User: A glutamate on my target, a bacterial carboxymuconolactone decarboxylase-like domain-containing protein, meets both chains of an antibody Fv. What surrounds it?

Target: MQPGAPAGDTPPPQPPWLSVIEHRDPQFADSYLAMRERILKDGAIPAKYKLLIGMVTDAIAAHPDGVRTLADNARAAGATEPEVTEAVEVGYLYGGTAALVMGANAFGG

Starting antibody: VH: QVQLKESGPGLVAPSQSLSITCTVSGFSLKYFLVNWVRQPPGKGLEWLGMINAVGSTNYNSALKSRLSISKDNSKSQVFLKMNSLHTDDTARYYCAREQQNALKYWGQGTTLTVSS VL: DIQMTQSPASLSASVGETVTITCRASGNLYRGLAWYQQKQGKSPQLLVYYASNLADGVPSRFSGSGSGTQYSLKINSLQPEDFGSYYCQHAADPVRTFGGGTKLEIK

This is the structural model for those sequences.
């Protein structure tokens, strides 16, 4: 175990619900993953901002695990702390205090 | 277990080019951002650049014209290239994996000496 | 680019003392600041992320604080193993910057 490492060292490559679906219908799961990659890759909107749009959507929909995961994916795609912070604030403007509470899941370990 | 290991030429003459490889294990480069950092002897840490999960790069503004970072996800390798070396480029070169915008895992580093 | 000013550059202290190291940034970091420890001859190790969150396995005598442009690392009750160098780094801009470092020497 390395000293100084944050928790959550090895995030799963996909969410647990997708693994359940994949077991039952792997062809459907493959199609979903291909579409997800097509939508989320760099394009007219850089990937990091698409992932922050997803994070805000999950904050408004009250999905706290999605908020944390998508914020971390956005960071891995190059999002800075000011960018994550402003996205959470946009979620507050349109989703109210409930979305702000969910958005706090973007921070911390 | 997350690991990163740098390998490079050790000794290079001035004006030549550097190529260092960071080989990673325990994680996929598709999901994590990797940084390059160097440390001249007796001095502090200097950030060189990074390559993010989708393959986009950012570089130290002072060194940008001489740096190139790339990766091969299937080989689990990240590459640092630096052109037009001079003796000031003598340093220990590290690769490090970022998580939550911090450098959570570091390689042991590899030393480059630039000397005639 | 955001510039980081870390102070002091060196510091001598006795075991059991409390020390504070500071970093000042040229712009708001939105608490996107990390602290690293580097012992002689070793790779750096993460101590603190998001300005105040301790990394796993870091003793509770370390604490980070700050917001905006000014941040601190505090080490309570110094131990012999705390000897080494300390660096801050921001994540508020795509071009990352380290502070100049602080060498902590145990008297």
């Amino acid at each position: 175990m390395q000293p100084g490492a944050p928790a959550g060292d090895t995030p799963p490559p996909q969410p647990p619900w997708l693994s359940v679906i994949e077991h039952r219908d792997p062809q459907f799961a493959d199609s979903y993953l291909a579409m997800r990659e097509r939508i989320l890759k760099d394009g007219a909107i850089p990937a990091k901002y698409k992932l922050l749009i997803g994070m805000v959507t999950d904050a408004i929909a009250a999905h706290p695990d999605g908020v944390r995961t998508l914020a971390d994916n956005a960071r891995a795609a190059g999002a800075t702390e000011p960018e994550v912070t402003e996205a959470v604030e946009v979620g507050y403007l349109y989703g109210g205090t409930a979305a702000l509470v969910m958005g706090a899941n973007a921070f911390g370990g | 277990q997350v690991q990163l290991k740098e390998s490079g030429p050790g000794l290079v003459a001035p004006s030549q080019s550097l190529s260092i490889t960071c080989t990673v294990s325990g994680f996929s480069l598709k999901y994590f951002l990797v940084n390059w950092v160097r440390q001249p002897p007796g001095k502090g840490l200097e950030w060189l650049g990074m390559i993010n999960a989708v393959g986009s790069t950012n570089y130290n503004s002072a060194l940008k014209s001489r740096l190139s970072i790339s990766k091969d996800n299937s080989k689990s390798q990240v590459f640092l290239k630096m052109n037009s070396l001079h003796t000031d480029d003598t340093a220990r070169y590290y690769c490090a994996r970022e998580q939550q915008n911090a450098l959570k895992y570091w390689g042991q580093g590899t030393t480059l000496t630039v000397s005639s | 680019d955001i510039q980081m000013t870390q102070s002091p550059a060196s510091l001598s202290a006795s075991v059991g003392e409390t020390v504070t190291i500071t970093c000042r940034a040229s712009g708001n970091l939105y608490r996107g600041l990390a602290w690293y420890q580097q012992k002689q001859g070793k790779s750096p190790q993460l101590l603190v992320y998001y300005a105040s969150n301790l990394a796993d396995g870091v003793p509770s005598r370390f604490s980070g604080s700050g917001s905006g442009t000014q941040y601190s690392l505090k080490i309570n009750s110094l131990q012999p193993e705390d000897f080494g160098s300390y660096y801050c780094q921001h994540a508020a801009d795509p071009v990352r910057t380290f502070g100049g470092g602080t060498k902590l020497e145990i008297k």

Reply: Every structure and outcome here is predicted, and none is measured. With each chain numbered sequentially, that glutamate is target E81, hydrogen-bonded to heavy N101 and the backbone of light A91. Nearby, light Y50 lies against target R75, E81 and F107, while heavy L33, N52 and A53 cover target A76 and A77. The starting antibody is our first baseline, meaning the best design so far.

User: How does heavy L33->D rate as a modification?

Reply: Very harmful to predicted binding. This CDR-H1 leucine rests on target A76, and the candidate has no reliable pose. Aspartate probably pays to shed water beside a methyl group that cannot offset its charge.

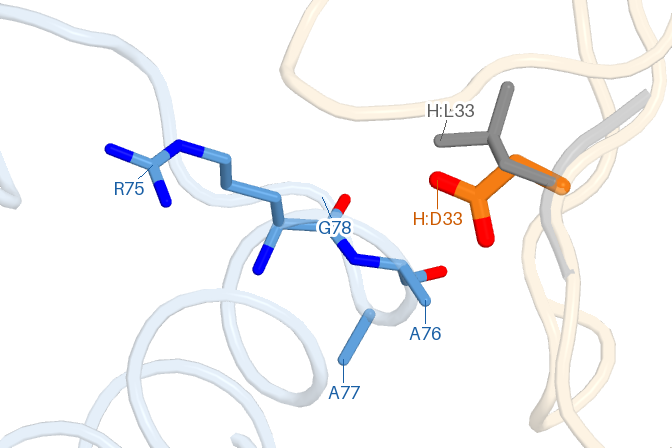
Heavy L33->D is laid onto the earlier pose near target R75, A76 and A77, with the old side chain gray, the new one orange and the target blue. Here and below, any dashes link polar atoms that lie close in one sampled model; the text goes by what most predictions agree on, which may be fewer bonds.

User: With heavy Q99->Y/light D93->Q, would the antibody hold on more firmly?

Reply: No, it is expected to hold far less firmly. In the baseline, heavy Q99 in CDR-H3 grazes target A7 through D9, and light D93 in CDR-L3 grazes target T80. The candidate cannot be placed with confidence, and those faint contacts do not explain why.

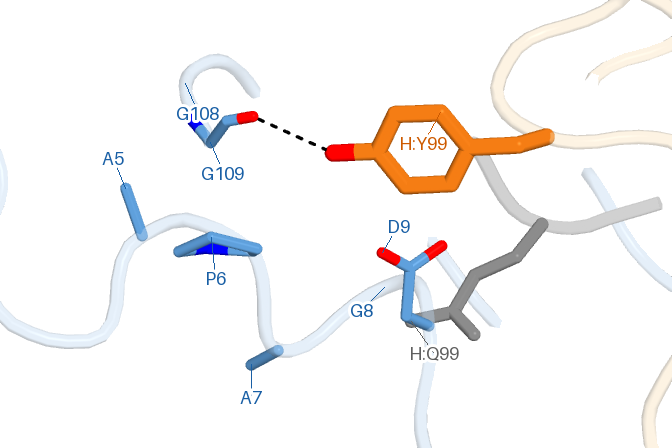
Heavy Q99->Y is shown with target A7, G8, D9 and G108.

User: Does heavy Y31->W/light A92->N help, hurt or do nothing?

Reply: It hurts badly in the prediction, leaving the pose uncertain. Heavy Y31 in CDR-H1 only brushes target A76, whereas light A92 in CDR-L3 sits against target P82. A larger, polar asparagine may suit that proline poorly, but the tryptophan could also be responsible.

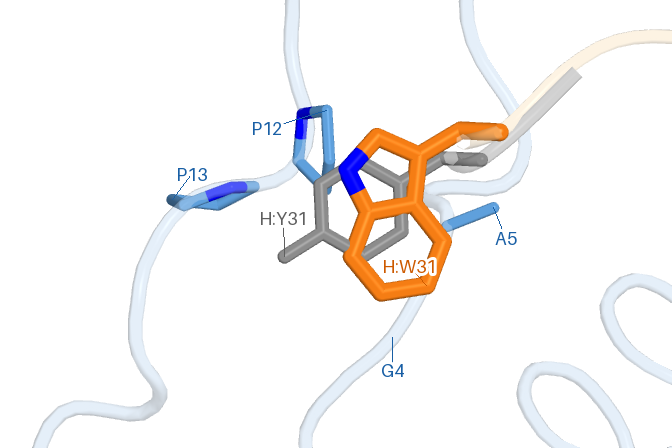
Heavy Y31->W is shown with target G4, A5, P12 and P13.

User: What does heavy F32->I/light D56->S do to complex formation?

Reply: It is predicted to be disfavoured, with no dependable pose. Heavy F32 in CDR-H1 leans on target P11, while light D56 in CDR-L2 has no steady partner. Losing an aromatic face against proline may matter, though neither edit is tested alone.

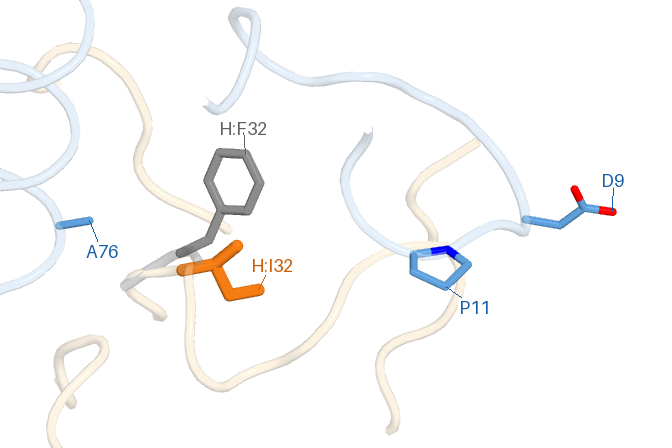
Heavy F32->I is shown with target D9, P11 and A76.

User: Which binds more strongly, heavy Y31->M/heavy N52->V or the baseline?

Reply: The baseline, by a wide predicted margin. Heavy Y31 hardly reaches target A76, but heavy N52 in CDR-H2 touches target A77 and hydrogen-bonds to its backbone. Valine's side chain cannot make that bond, a plausible cause, although paired edits and an unresolved pose leave doubt.

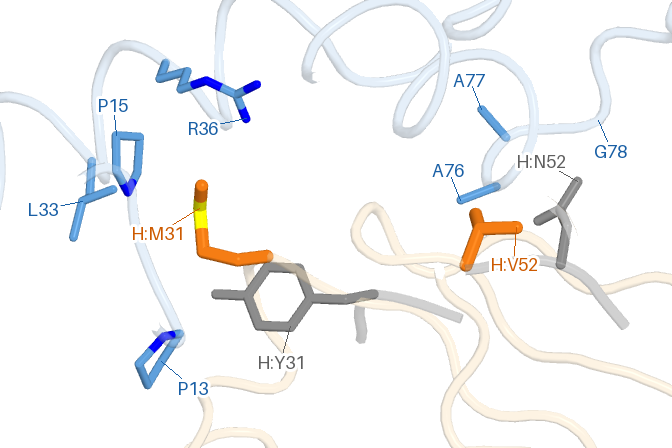
Heavy Y31->M/heavy N52->V is shown with target P13, A76, A77 and G78.

User: How would you rate heavy F32->Y/heavy V54->F?

Reply: Beneficial, the prediction suggests. In CDR-H2, heavy V54 contacts only target A47, whereas phenylalanine spans target K41, A47, L51 and A77. Heavy Y32 gives up the packing against target P11 and just skims target P6, T10 and A76. Fuller coverage of a largely nonpolar patch may explain the gain, but the edits are not separated. Both enter the baseline.

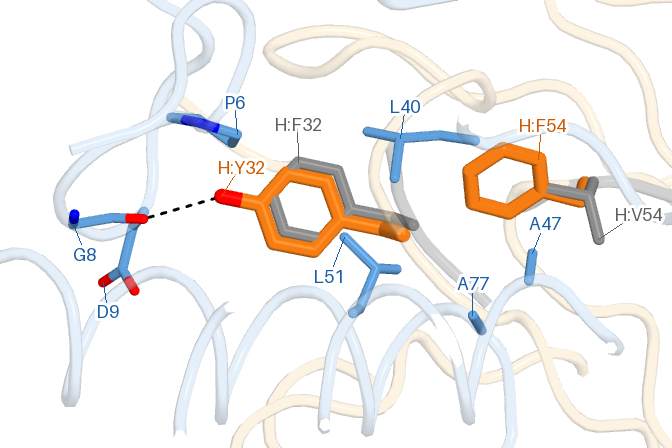
Heavy F32->Y/heavy V54->F is shown with target P6, L40, A47, L51 and A77.

User: Would heavy Y31->F give a firmer hold?

Reply: No, the computed hold is about the same, so tyrosine stays. In this baseline it rests on target G4, while phenylalanine lightly touches target P13 and A76. The hydroxyl seems to contribute little.

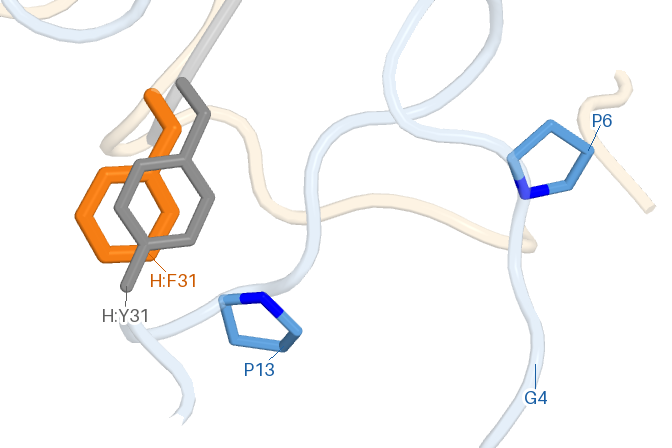
Heavy Y31->F is shown with target G4, P6 and P13.

User: Is heavy T57->A/heavy N101->G helpful, harmful or neutral?

Reply: Harmful, as modelled. Heavy N101 in CDR-H3 fits against target R75 and E81, hydrogen-bonding to that glutamate and to the target A79 backbone. Glycine keeps none of this. Heavy position 57 in CDR-H2 has no steady target contact either way, so the missing asparagine is the likelier, though unproven, cause.

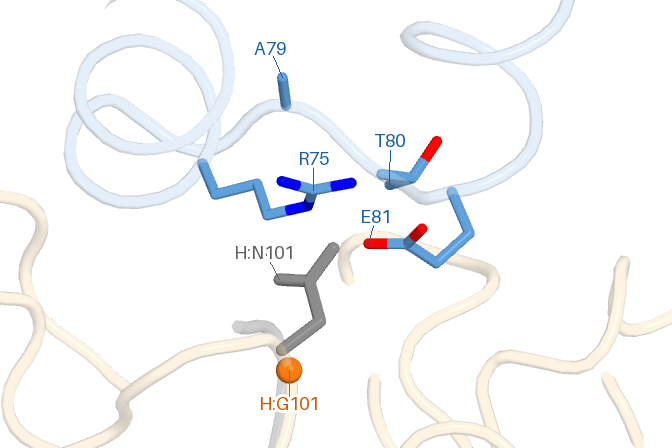
Heavy N101->G is shown with target R75, A79, T80 and E81.

User: How should light Y30->F/light G32->D affect complex formation?

Reply: It is predicted to be strongly disfavoured. In CDR-L1, light Y30 covers target P82 and T85, and light G32 just reaches target E81. No trustworthy pose emerges. Aspartate could crowd and repel the glutamate, and the lost tyrosine hydroxyl may also count.

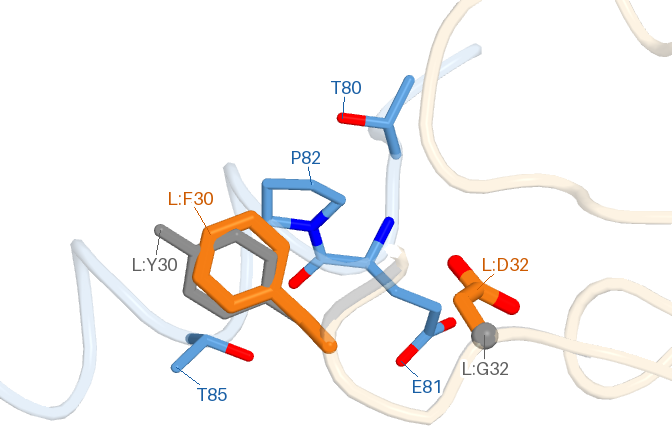
Light Y30->F/light G32->D is laid onto the earlier pose near target E81, P82 and T85.

User: How does heavy K30->M rank against the baseline?

Reply: The baseline is predicted to bind more strongly. Neither side chain at this CDR-H1 position touches the target consistently in this comparison, so the contacts offer no explanation.

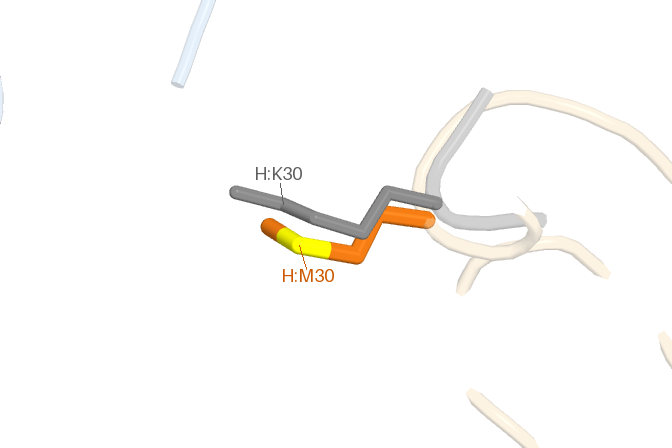
Heavy K30->M is shown with no target residue close enough to draw.

User: What is your rating of heavy N101->I?

Reply: Most likely harmful to modelled binding. Isoleucine still lies against target R75 and E81 but loses both hydrogen bonds. Light Y50 also loses its packing with target E81 and F107, and the backbone bond to target E81 shifts from light A91 to light A92. Bulk alone apparently cannot replace the amide.

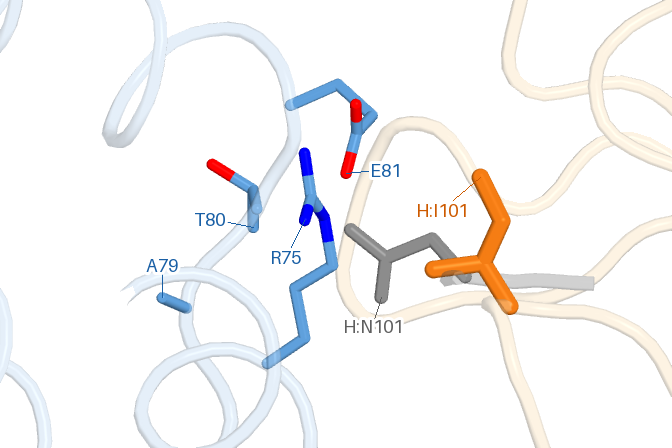
Heavy N101->I is shown with target R75, A79, T80 and E81.

User: Would the antibody grip more firmly with light Y50->F?

Reply: Yes, a firmer grip is predicted, and the edit joins the baseline. This CDR-L2 ring stays against target R75, E81 and F107, while losing its hydrogen bond to the arginine and its contact with target G108. Elsewhere, heavy Y31 settles against target P13. Perhaps the hydroxyl's bond does not repay the cost of removing it from water.

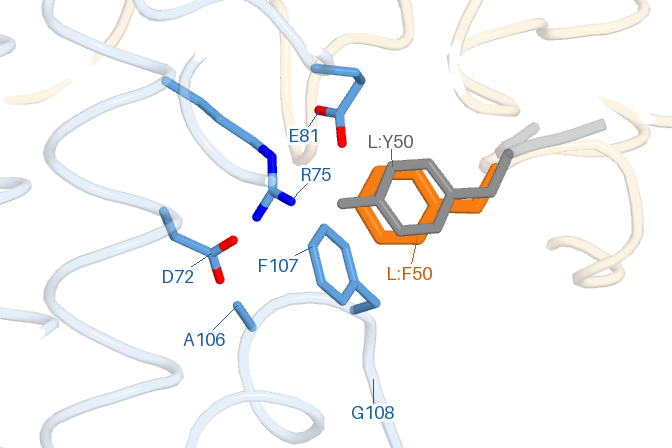
Light Y50->F is shown with target R75, E81, F107 and G108.

User: Does heavy F27->L/light Y30->W help, hurt or leave things unchanged?

Reply: It hurts predicted binding. Heavy position 27 in CDR-H1 grazes target T10 before and after. Light W30 keeps target P82 and T85 and adds target E81, so lost contacts are not the explanation. Either size change might strain its loop.

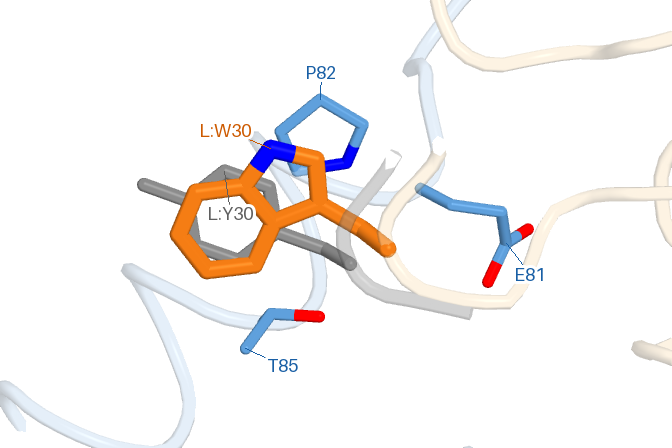
Light Y30->W is shown with target E81, P82 and T85.

User: What do you predict for complex formation with heavy Y32->E/heavy L33->Y?

Reply: It is expected to be heavily disfavoured, with no convincing pose. Both baseline residues meet target A76, heavy Y32 faintly and heavy L33 closely. Tyrosine may be too large for the leucine's space, or glutamate may bring unwelcome charge.

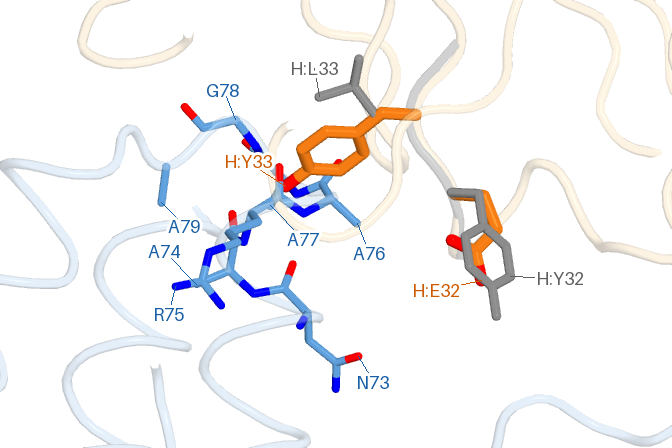
Heavy Y32->E/heavy L33->Y is laid onto the earlier pose near target R75, A76 and A77.

User: Which is stronger, heavy Q100->K or the baseline?

Reply: The candidate appears stronger in the prediction and becomes the baseline. Before the edit, this CDR-H3 glutamine only skims target D72 and R75. Lysine forms a salt bridge with target D72, lies against it and target G109, and hydrogen-bonds to the target G108 backbone. Its reach and positive charge plausibly suit both carboxylate and carbonyl.

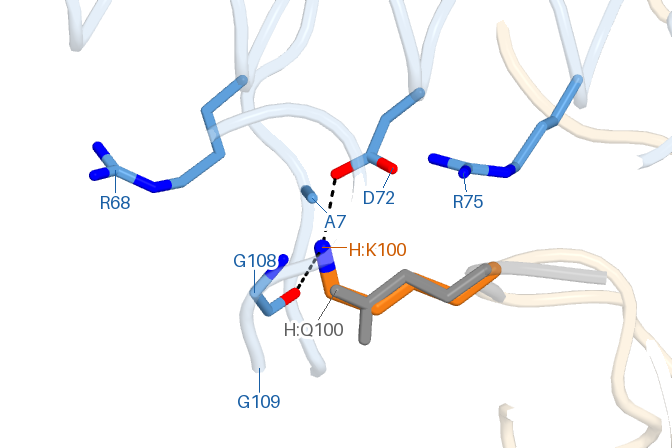
Heavy Q100->K is shown with target D72, R75, G108 and G109.

User: How does heavy Y31->F/heavy E98->Q rate?

Reply: Most likely neutral for predicted binding, so the baseline stands. Heavy F31 exchanges a faint touch on target A76 for packing against target P13. In CDR-H3, heavy E98 brushes target R75 and A76, whereas glutamine bonds to the arginine's backbone. Heavy N101 and light Y30 gain packing with target E81, but light F50 loses it, and heavy N101 loses its target R75 contact and target A79 bond. Gains and losses may cancel.

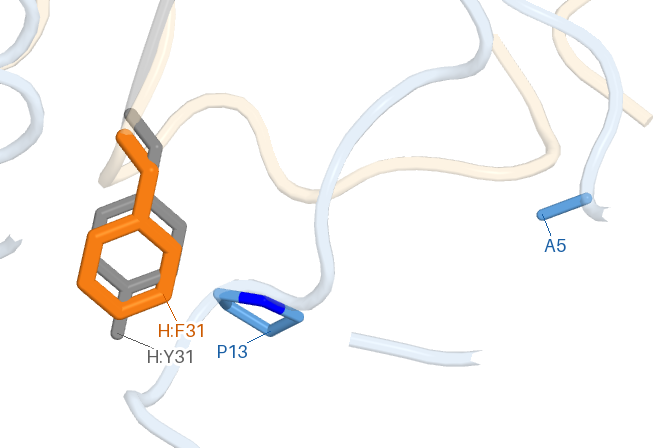
Heavy Y31->F is shown with target A5 and P13.

User: Which design comes out best overall?

Reply: The one carrying heavy F32->Y/heavy V54->F/heavy Q100->K/light Y50->F, predicted to be far better than the start, with a confidently modelled interface.

Its sequence: VH: QVQLKESGPGLVAPSQSLSITCTVSGFSLKYYLVNWVRQPPGKGLEWLGMINAFGSTNYNSALKSRLSISKDNSKSQVFLKMNSLHTDDTARYYCAREQKNALKYWGQGTTLTVSS VL: DIQMTQSPASLSASVGETVTITCRASGNLYRGLAWYQQKQGKSPQLLVYFASNLADGVPSRFSGSGSGTQYSLKINSLQPEDFGSYYCQHAADPVRTFGGGTKLEIK

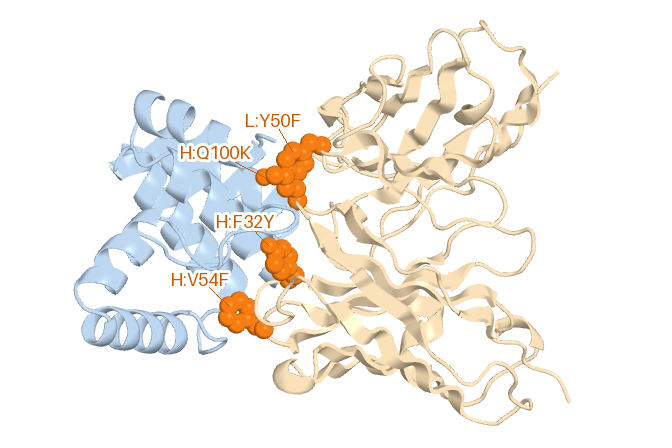
The whole complex shows the target in pale blue and the antibody in pale orange, with side chains that differ from the start as orange spheres.

User: What does this target want from a binder?

Reply: The predictions favour nonpolar packing combined with well-placed polar groups. That means phenylalanine at light 50 against target R75, E81 and F107, and lysine at heavy 100 beside target D72. It also means phenylalanine at heavy 54 over target A47 and L51, though this is tested only alongside heavy Y32.

They favour keeping heavy N101 for its bonds to target A79 and E81, and heavy L33 against target A76. Paired edits suggest, less firmly, keeping the amide of heavy N52, the ring of light Y30, and small residues at light 32 and 92. Heavy K30 is also worth keeping, possibly for the salt bridge with target E37 seen in the best design's model.

They argue against acidic side chains facing target A76 or E81, against removing amides that bond to the target backbone, and against assuming that an added contact always improves a design.